Researcher: The target is a histidine phosphotransferase ChpT C-terminal domain-containing protein from Paracoccaceae: MYQDRQDLTALIGSRICHDLISPLGAISNGLELLVMSGLAQTPEMDLIAQSIENANSKIRFFRVAYGKASKGATLARGEIASILDDYFRGARLSVVWHPMHELQRREVKLAFLAIQCLESSLP

The starting nanobody, numbered sequentially along its chain, is: QVQLQESGGGLVQAGGSLRLSCAKSGRTLTLLGMGWFRQAPGKEREFVAAIKLRNGRTNYADSVKGRFTILRDKGMNTAYLQMNSLEPEDTAVYYCAAALTSDFAESRFIFWGQGTQVTVSS

Structure prediction before any mutation:
């Protein structure tokens, strides 16, 4: 059925994003253990920590934009704003999220895809 | 080396207010989360409040929601806990904690202060 094929594409996106979370989490855990064991804190460690968080920020956004938006699933305003703030930190584009209530995940997905279309059309 | 120092604890009457401060020293690592935990005698340490340092988003334990407010300064070197409408059950040692991630999970808080005593008399 057409709905099953469309769901498969979104399920693949969800699977890819989910599978990337685990290795990034493992790297983050390893860095934390090194810090807790008393390893000297260096600017190189800060760069690694910031790079991991930047990757996580992208994955959080991509999960919403490209992943499955199950019927009835919602996202709270605070979570939506957090994802956008983190994803666009330091970017040329800035995004302000005005809706004050939770939205259905499919609605947020459409908004995130529209934002990406606008982002990719800028010079 | 990142270190955290709490201040502002003390004795207060029920219904009163206190403001706790947590100052970060060390500039090598960029903190992404700061929070407050508390431990009453004979009890497990429990979460109170946390703030994501990059975007200012907050989370609170249900027992303090509406009474406590976590704040950060602009330079992200100090976090505050404004505690209003204090009750005797708020009596505990309060710990400042910080994380290298913006995740509020307790296991992510790897930097801890020494704690400051808050005592609320009835």
């Amino acid at each position: 059925m057409y709905q099953d094929r469309q769901d498969l594409t979104a399920l693949i996106g969800s699977r890819i994003c989910h599978d990337l979370i685990s290795p990034l989490g493992a790297i983050s855990n390893g860095l934390e253990l090194l810090v807790m064991s008393g390893l000297a804190q260096t600017p190189e460690m800060d760069l690694i920590a910031q790079s991991i968080e930047n990757a996580n920020s992208k994955i959080r956004f991509f999960r919403v934009a490209y992943g499955k938006a199950s019927k009835g699933a919602t996202l709270a305003r605070g979570e939506i704003a957090s994802i956008l703030d983190d994803y666009f930190r330091g970017a040329r584009l800035s995004v302000v999220w005005h809706p004050m209530h939770e939205l259905q995940r499919r609605e947020v997905k459409l908004a995130f895809l529209a934002i990406q279309c606008l982002e990719s059309s800028l010079p | 080396q990142v270190q955290l120092q709490e201040s502002g604890g003390g004795l207060v009457q029920a219904g009163g207010s206190l403001r706790l401060s947590c100052a970060k020293s060390g500039r090598t690592l960029t903190l992404l989360g700061m929070g407050w935990f508390r431990q009453a005698p004979g009890k497990e340490r429990e979460f109170v409040a946390a703030i994501k340092l990059r975007n200012g988003r907050t989370n609170y334990a249900d027992s303090v929601k509406g009474r406590f407010t976590i704040l950060r300064d602009k330079g992200m070197n100090t976090a505050y806990l404004q505690m209003n409408s204090l009750e005797p059950e708020d009596t505990a040692v309060y710990y400042c904690a910080a994380a290298l991630t913006s995740d509020f999970a307790e296991s992510r808080f790897i930097f801890w202060g020494q704690g400051t005593q808050v005592t609320v008399s009835s």

Modeller: All structures and binding outcomes here are computed predictions, not measurements.

Researcher: What does I110A do in the nanobody's CDR3?

Modeller: Ile110 rests against Glu32, Val35 and Met36 on a target helix. The mutation is predicted to be strongly deleterious, so the starting design remains our template. No reliable complex emerges, probably because alanine is too small to cover that largely nonpolar patch.

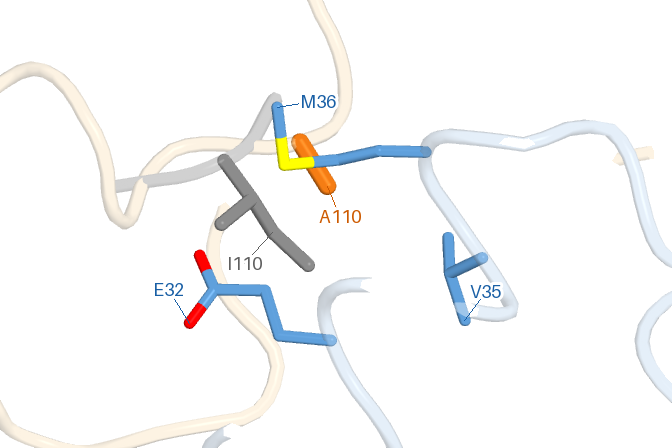
I110A beside target Glu32, Val35 and Met36, with the old side chain gray, the new one orange and target residues blue. Each close-up shows one of several predicted models, with close polar atoms joined by dashes; the text counts only contacts that most of the models share.

Researcher: And R108N, in the same loop?

Modeller: Arg108 forms a salt bridge with target Glu32 and a hydrogen bond to Asn29. This design ranks far lower than the template, and its placement is uncertain. Asparagine likely lacks the reach and charge those contacts need.

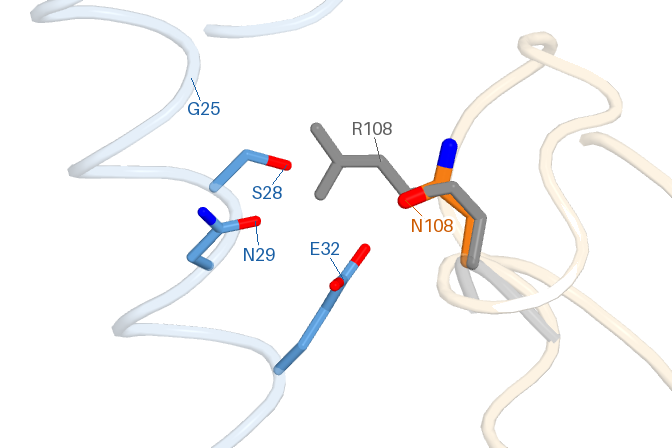
R108N overlaid on the template's pose, with target Gly25, Ser28, Asn29 and Glu32.

Researcher: How about I110L, at the contact with target Glu32, Val35 and Met36?

Modeller: It scores far below the template, with no dependable pose. Leucine matches isoleucine in size and hydrophobicity but branches farther from the backbone, which suggests that shape matters here.

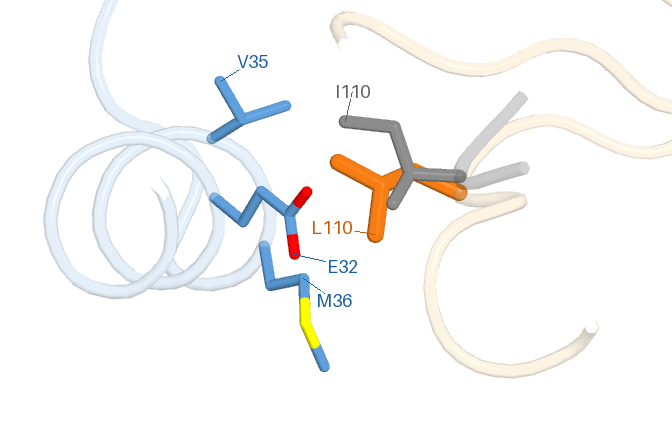
I110L with target Glu32, Val35 and Met36.

Researcher: What happens with R57I in CDR2?

Modeller: Arg57 makes a salt bridge with target Asp85 but lies near the target's positive Arg77. The design ranks higher and becomes the template. Ile57 lies against target Ala81 and Ser82, while binder Asn55 loses its hydrogen bond to target Asp86. Added packing and relief from repulsion may outweigh the lost polar contacts.

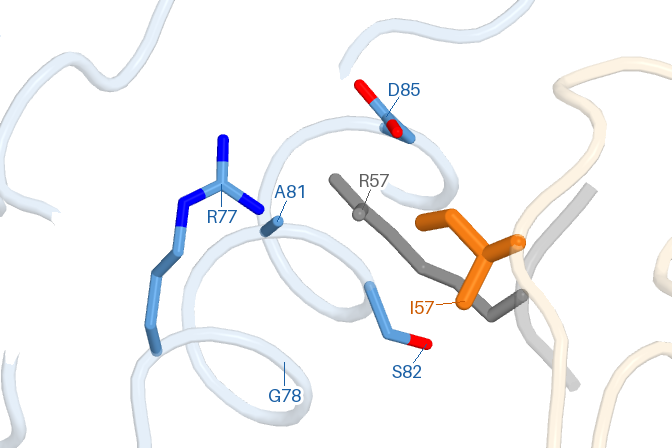
R57I with target Arg77, Ala81, Ser82 and Asp85.

Researcher: What about K52S in CDR2 together with R108N?

Modeller: Lys52 hydrogen-bonds to target Ser82, and Arg108 holds target Asn29 and Glu32. The pair gives a much poorer predicted binder that cannot be placed reliably. R108N was damaging alone and could account for this, leaving the effect of K52S unknown.

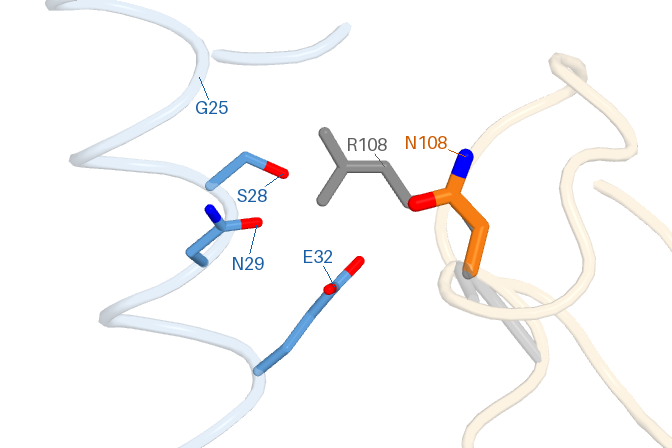
R108N superimposed on the template's pose, near target Ser28, Asn29 and Glu32.

Researcher: And S102N in CDR3?

Modeller: Ser102 hydrogen-bonds to target Glu53 through both backbone and side chain. The mutation is predicted to be highly deleterious, and the bound arrangement is unclear. The larger amide probably cannot reproduce the close geometry of serine's hydroxyl.

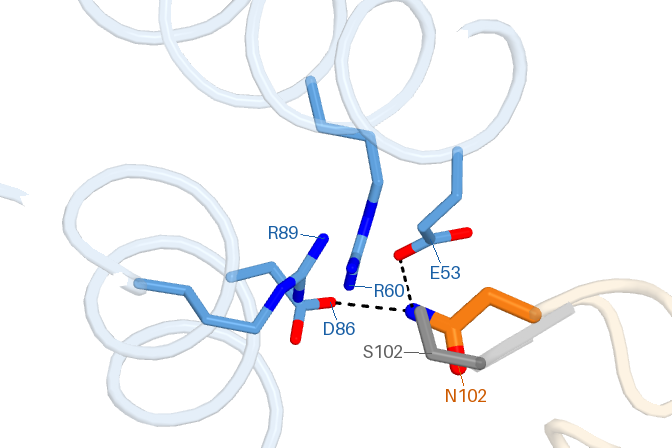
S102N with target Glu53, Arg60, Asp86 and Arg89.

Researcher: How does T30L in CDR1 fare with R108T?

Modeller: Thr30 uses its backbone and hydroxyl to bond with target Asp46, while Arg108 engages target Asn29 and Glu32. The design ranks far lower, without a trustworthy pose. Leucine has no hydroxyl and threonine no charge, so either mutation could be responsible.

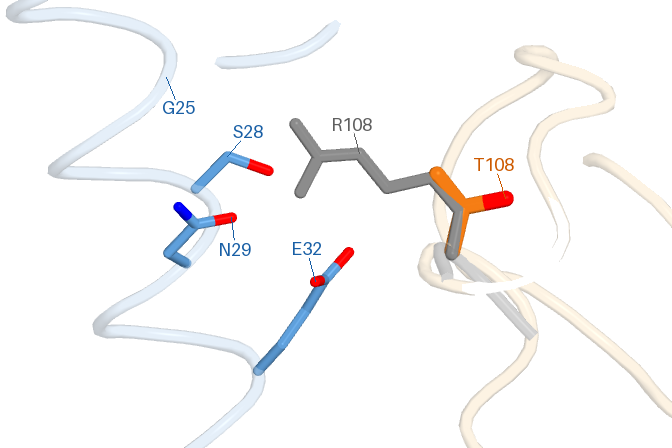
R108T overlaid on the template's pose, with target Ser28, Asn29 and Glu32.

Researcher: What of L32F in CDR1 with F104L in CDR3?

Modeller: Binder Leu32 touches target Glu53, and Phe104 has no persistent target contact. This is a better predicted binder, and both mutations carry forward. Phe32 spans target Gln50 and Glu53, while Leu104 also lacks a steady partner. Binder Asn55 regains its bond to target Asp86, and binder Leu100 now meets target Leu31, though binder Thr28 leaves target Pro43. Broader aromatic packing or a resettled CDR3 might explain the gain.

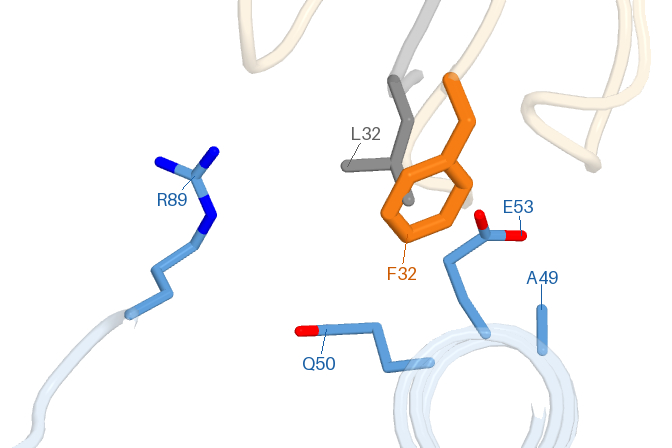
L32F with target Ala49, Gln50, Glu53 and Arg89.

Researcher: What do F32D and the CDR3 mutation L100E do?

Modeller: Phe32 covers target Gln50 and Glu53, and Leu100 contacts target Leu31. The design scores far below the template and has no credible pose. Both mutations replace hydrophobic packing with negative charge, which the target's Glu53 and Glu32 would plausibly repel.

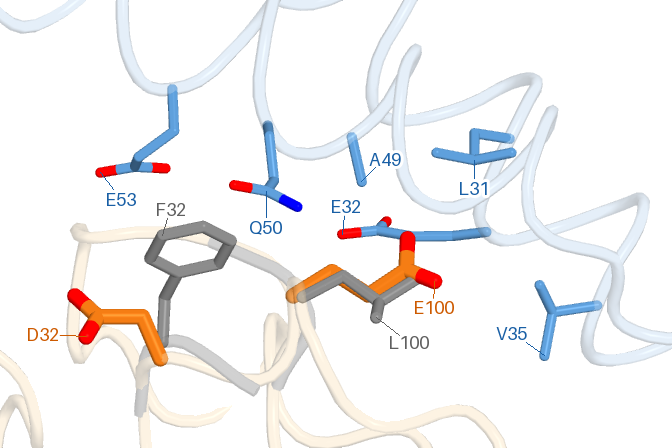
L100E and F32D overlaid on the template's pose, with target Leu31, Glu32, Gln50 and Glu53.

Researcher: And T28V in CDR1 with R108S?

Modeller: Thr28 sits against Gln41 and Thr42 in a target loop, and Arg108 bonds to target Asn29 and Glu32. The combination is predicted to be strongly deleterious, leaving the complex unresolved. Losing the arginine is the likelier cause, given R108N, but valine's effect is not isolated.

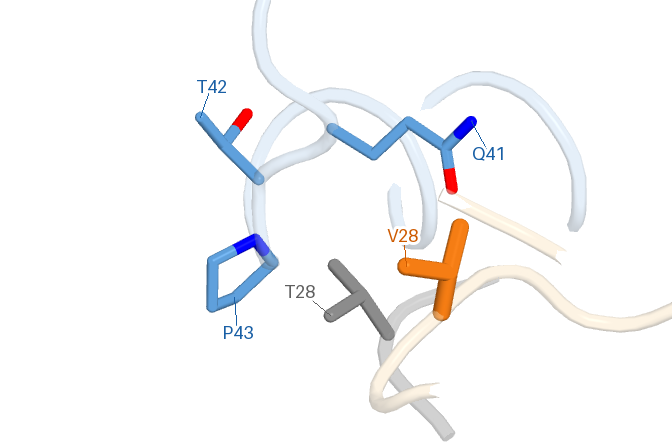
T28V superimposed on the template's pose, with target Gln41, Thr42 and Pro43.

Researcher: How do F32Y and I57Y fare together?

Modeller: Phe32 contacts target Gln50 and Glu53, and Ile57 by now rests on target Gly78 and Ser82. The design scores above the template and replaces it. Tyr32 keeps only the Glu53 contact, while Tyr57 keeps isoleucine's partners. Binder Thr28 returns to target Pro43, and binder Asn55 adds a bond to the backbone of target Ser82, although binder Lys52 nears the target's positive Arg60. A broad ring may fit well over the small glycine, but neither tyrosine can be credited separately.

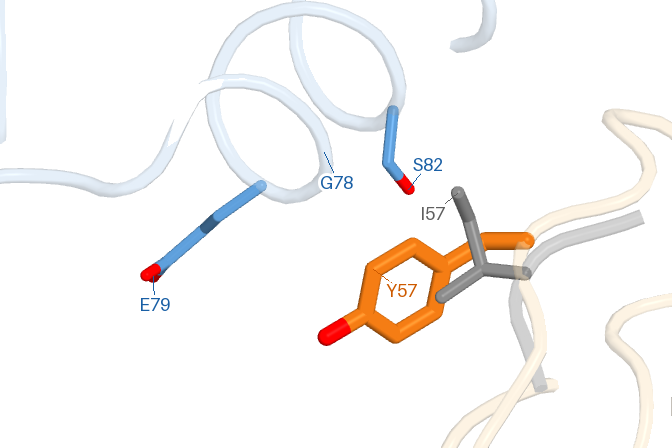
I57Y with target Gly78, Glu79 and Ser82.

Researcher: What about T28F with Y32I?

Modeller: Thr28 lies along target Gln41, Thr42 and Pro43, and Tyr32 against target Glu53. The pair is predicted to be neutral, so the template stays. Phe28 trades Gln41 for target Asp46, and Ile32 still meets Glu53. Elsewhere, binder Arg54 swaps a backbone bond to target Arg89 for a bond to target Asn54, and binder Leu100 leaves target Leu31. Gains and losses may roughly cancel.

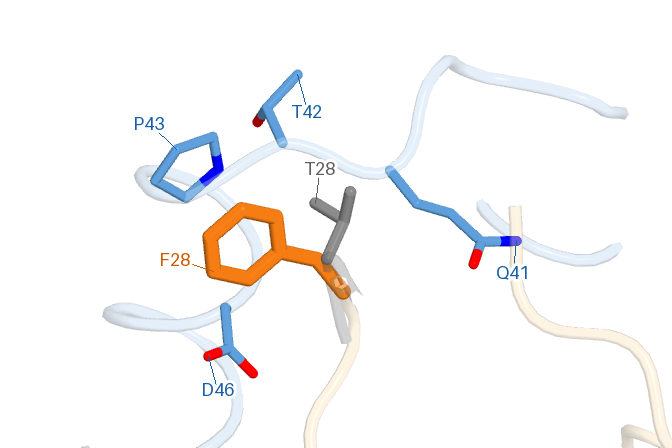
T28F with target Gln41, Thr42, Pro43 and Asp46.

Researcher: And R108K, where arginine bonds to target Asn29 and Glu32?

Modeller: It ranks about level with the template, which keeps its arginine. Lys108 preserves the hydrogen bond and salt bridge and also bonds to target Ser28. Since every design with a shorter, uncharged residue here falls far behind, a long, positive side chain seems to be the requirement.

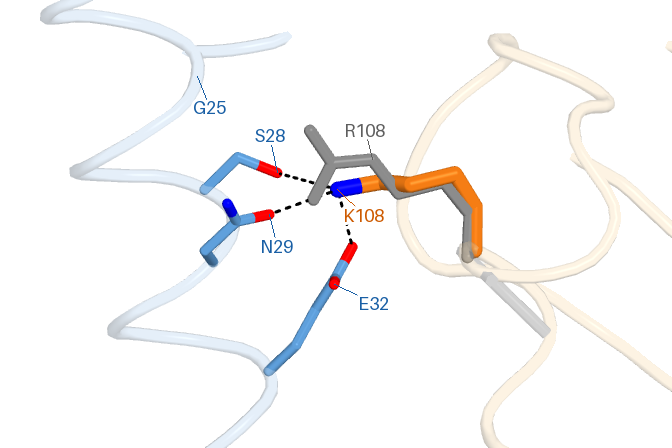
R108K with target Gly25, Ser28, Asn29 and Glu32.

Researcher: What happens with N55E in CDR2 and T101N in CDR3?

Modeller: Asn55 hydrogen-bonds to target Ser82 and Asp86, whereas Thr101 only grazes target Ser28, Glu32 and Glu53. This is a poorer predicted binder. Glu55 gains a salt bridge with target Arg60 but loses those hydrogen bonds and sits near the target's acidic Glu53 and Asp86. Asn101 remains peripheral, so position 55 is the more likely cause, though not an isolated one.

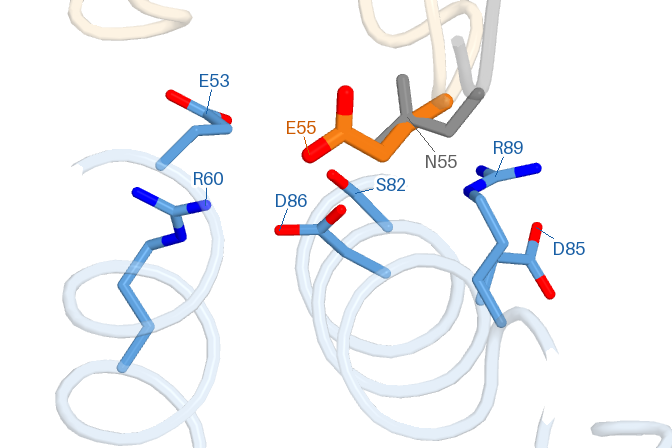
N55E with target Glu53, Arg60, Ser82 and Asp86.

Researcher: How about Y32L with Y57R?

Modeller: Tyr32 leans on target Glu53, and Tyr57 on target Gly78 and Ser82. With the starting residues restored at these positions, the design ranks lower. Leu32 keeps the Glu53 contact, but Arg57 only skims target Gly78 and Glu79, and binder Asn55 loses its bonds to target Asp86 and the Ser82 backbone. This fits a preference for uncharged packing at 57, although position 32 may contribute.

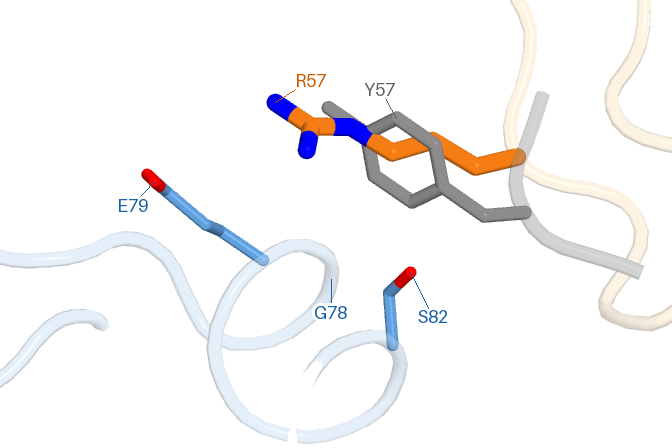
Y57R with target Gly78, Glu79 and Ser82.

Researcher: And Y32K with S102R?

Modeller: Both old residues meet target Glu53, Tyr32 by packing and Ser102 by hydrogen bonding. The design scores far below the template, with no reliable placement. Positive charge might seem suited to a glutamate, but arginine probably crowds the serine's site, as asparagine may have done. The lysine's share is unknown.

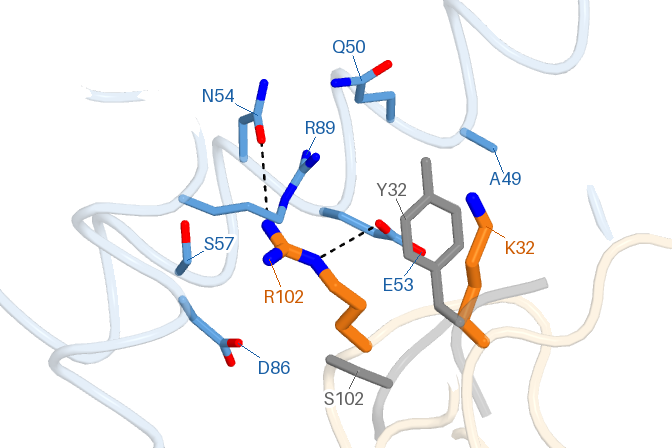
S102R and Y32K with target Gln50, Glu53, Asp86 and Arg89.

Researcher: What do T28Y and L29R do in CDR1?

Modeller: Thr28 contacts target Gln41, Thr42 and Pro43, while Leu29 nestles among target Val35, Gln41, Met45 and Asp46. The pair is predicted to be deleterious. Both new residues make backbone hydrogen bonds to Gln41, and Tyr28 lies against it, but their other packing disappears. Backbone bonds from binder Val2 to target Gln41 and binder Thr30 to target Asp46 also go. A charge in leucine's partly hydrophobic site may displace the loop, though tyrosine could play a part.

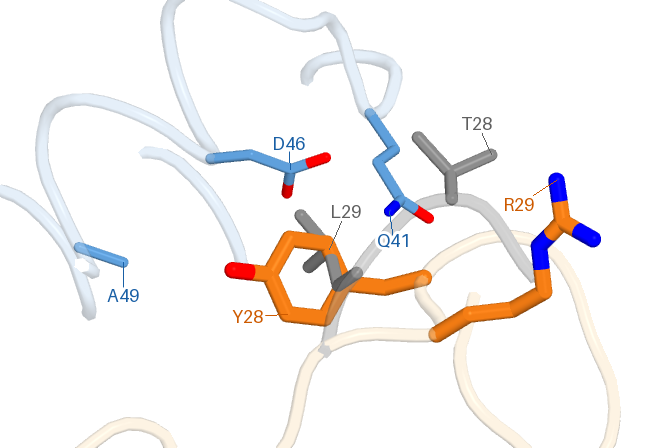
L29R and T28Y, with the template overlaid on the new pose, near target Gln41, Asp46 and Ala49.

Researcher: And N55G, where asparagine bonds to target Ser82 and Asp86?

Modeller: It ranks lower than the template. Gly55 only brushes target Asp85. Binder Lys52 gains a salt bridge with target Asp86, and binder Thr101 a bond to target Glu53, but these apparently do not make up for the loss. Together with the N55E design, this suggests that the neutral amide's hydrogen bonds matter.

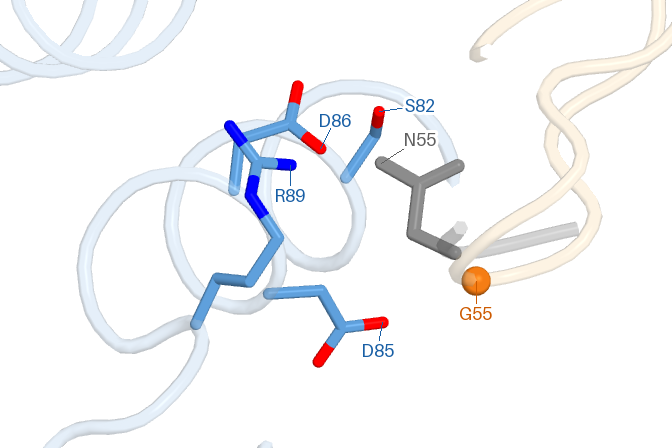
N55G with target Ser82, Asp85, Asp86 and Arg89.

Researcher: Which design ranks highest overall?

Modeller: The template carrying L32Y, R57Y and F104L relative to the start. It is a far better predicted binder than the starting nanobody, and its interface is modelled with moderate confidence. Its sequence is: QVQLQESGGGLVQAGGSLRLSCAKSGRTLTLYGMGWFRQAPGKEREFVAAIKLRNGYTNYADSVKGRFTILRDKGMNTAYLQMNSLEPEDTAVYYCAAALTSDLAESRFIFWGQGTQVTVSS

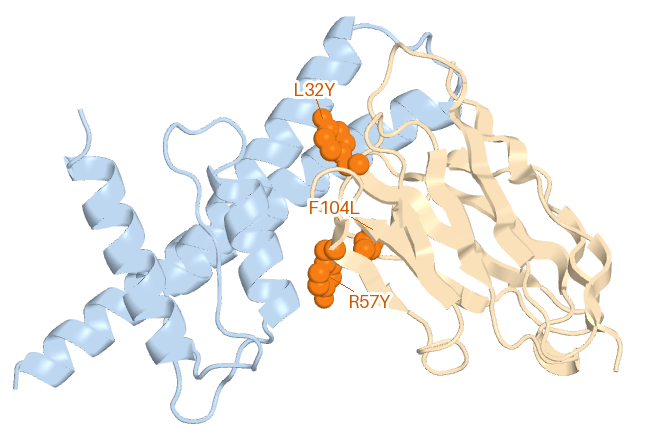
The whole final complex, with the target pale blue, the binder pale orange and side chains that differ from the start as orange spheres.

Researcher: What does this target want from a binder?

Modeller: In CDR3, the predictions favor arginine or lysine at 108 for target Asn29 and Glu32, isoleucine at 110 against target Val35 and Met36, and serine at 102 for target Glu53. In CDR2, they favor asparagine at 55 for target Ser82 and Asp86, and an uncharged packing residue such as tyrosine at 57, over target Gly78 and Ser82.

The CDR1 evidence comes from paired mutations, so it is less direct. It supports keeping hydrophobic Leu29, and Thr30 for bonding to target Asp46. Aromatics at binder position 32 accompany gains, though isoleucine is tolerated there alongside Phe28.

The predictions argue against short, uncharged residues at 108, reshaping 110 or enlarging 102. More tentatively, they disfavor acids at binder positions 32, 55 and 100, and positive charges in place of packing at 29, 32 and 57. Although this target surface is rich in acidic residues, a positive side chain appears useful only where it fits and reaches a partner.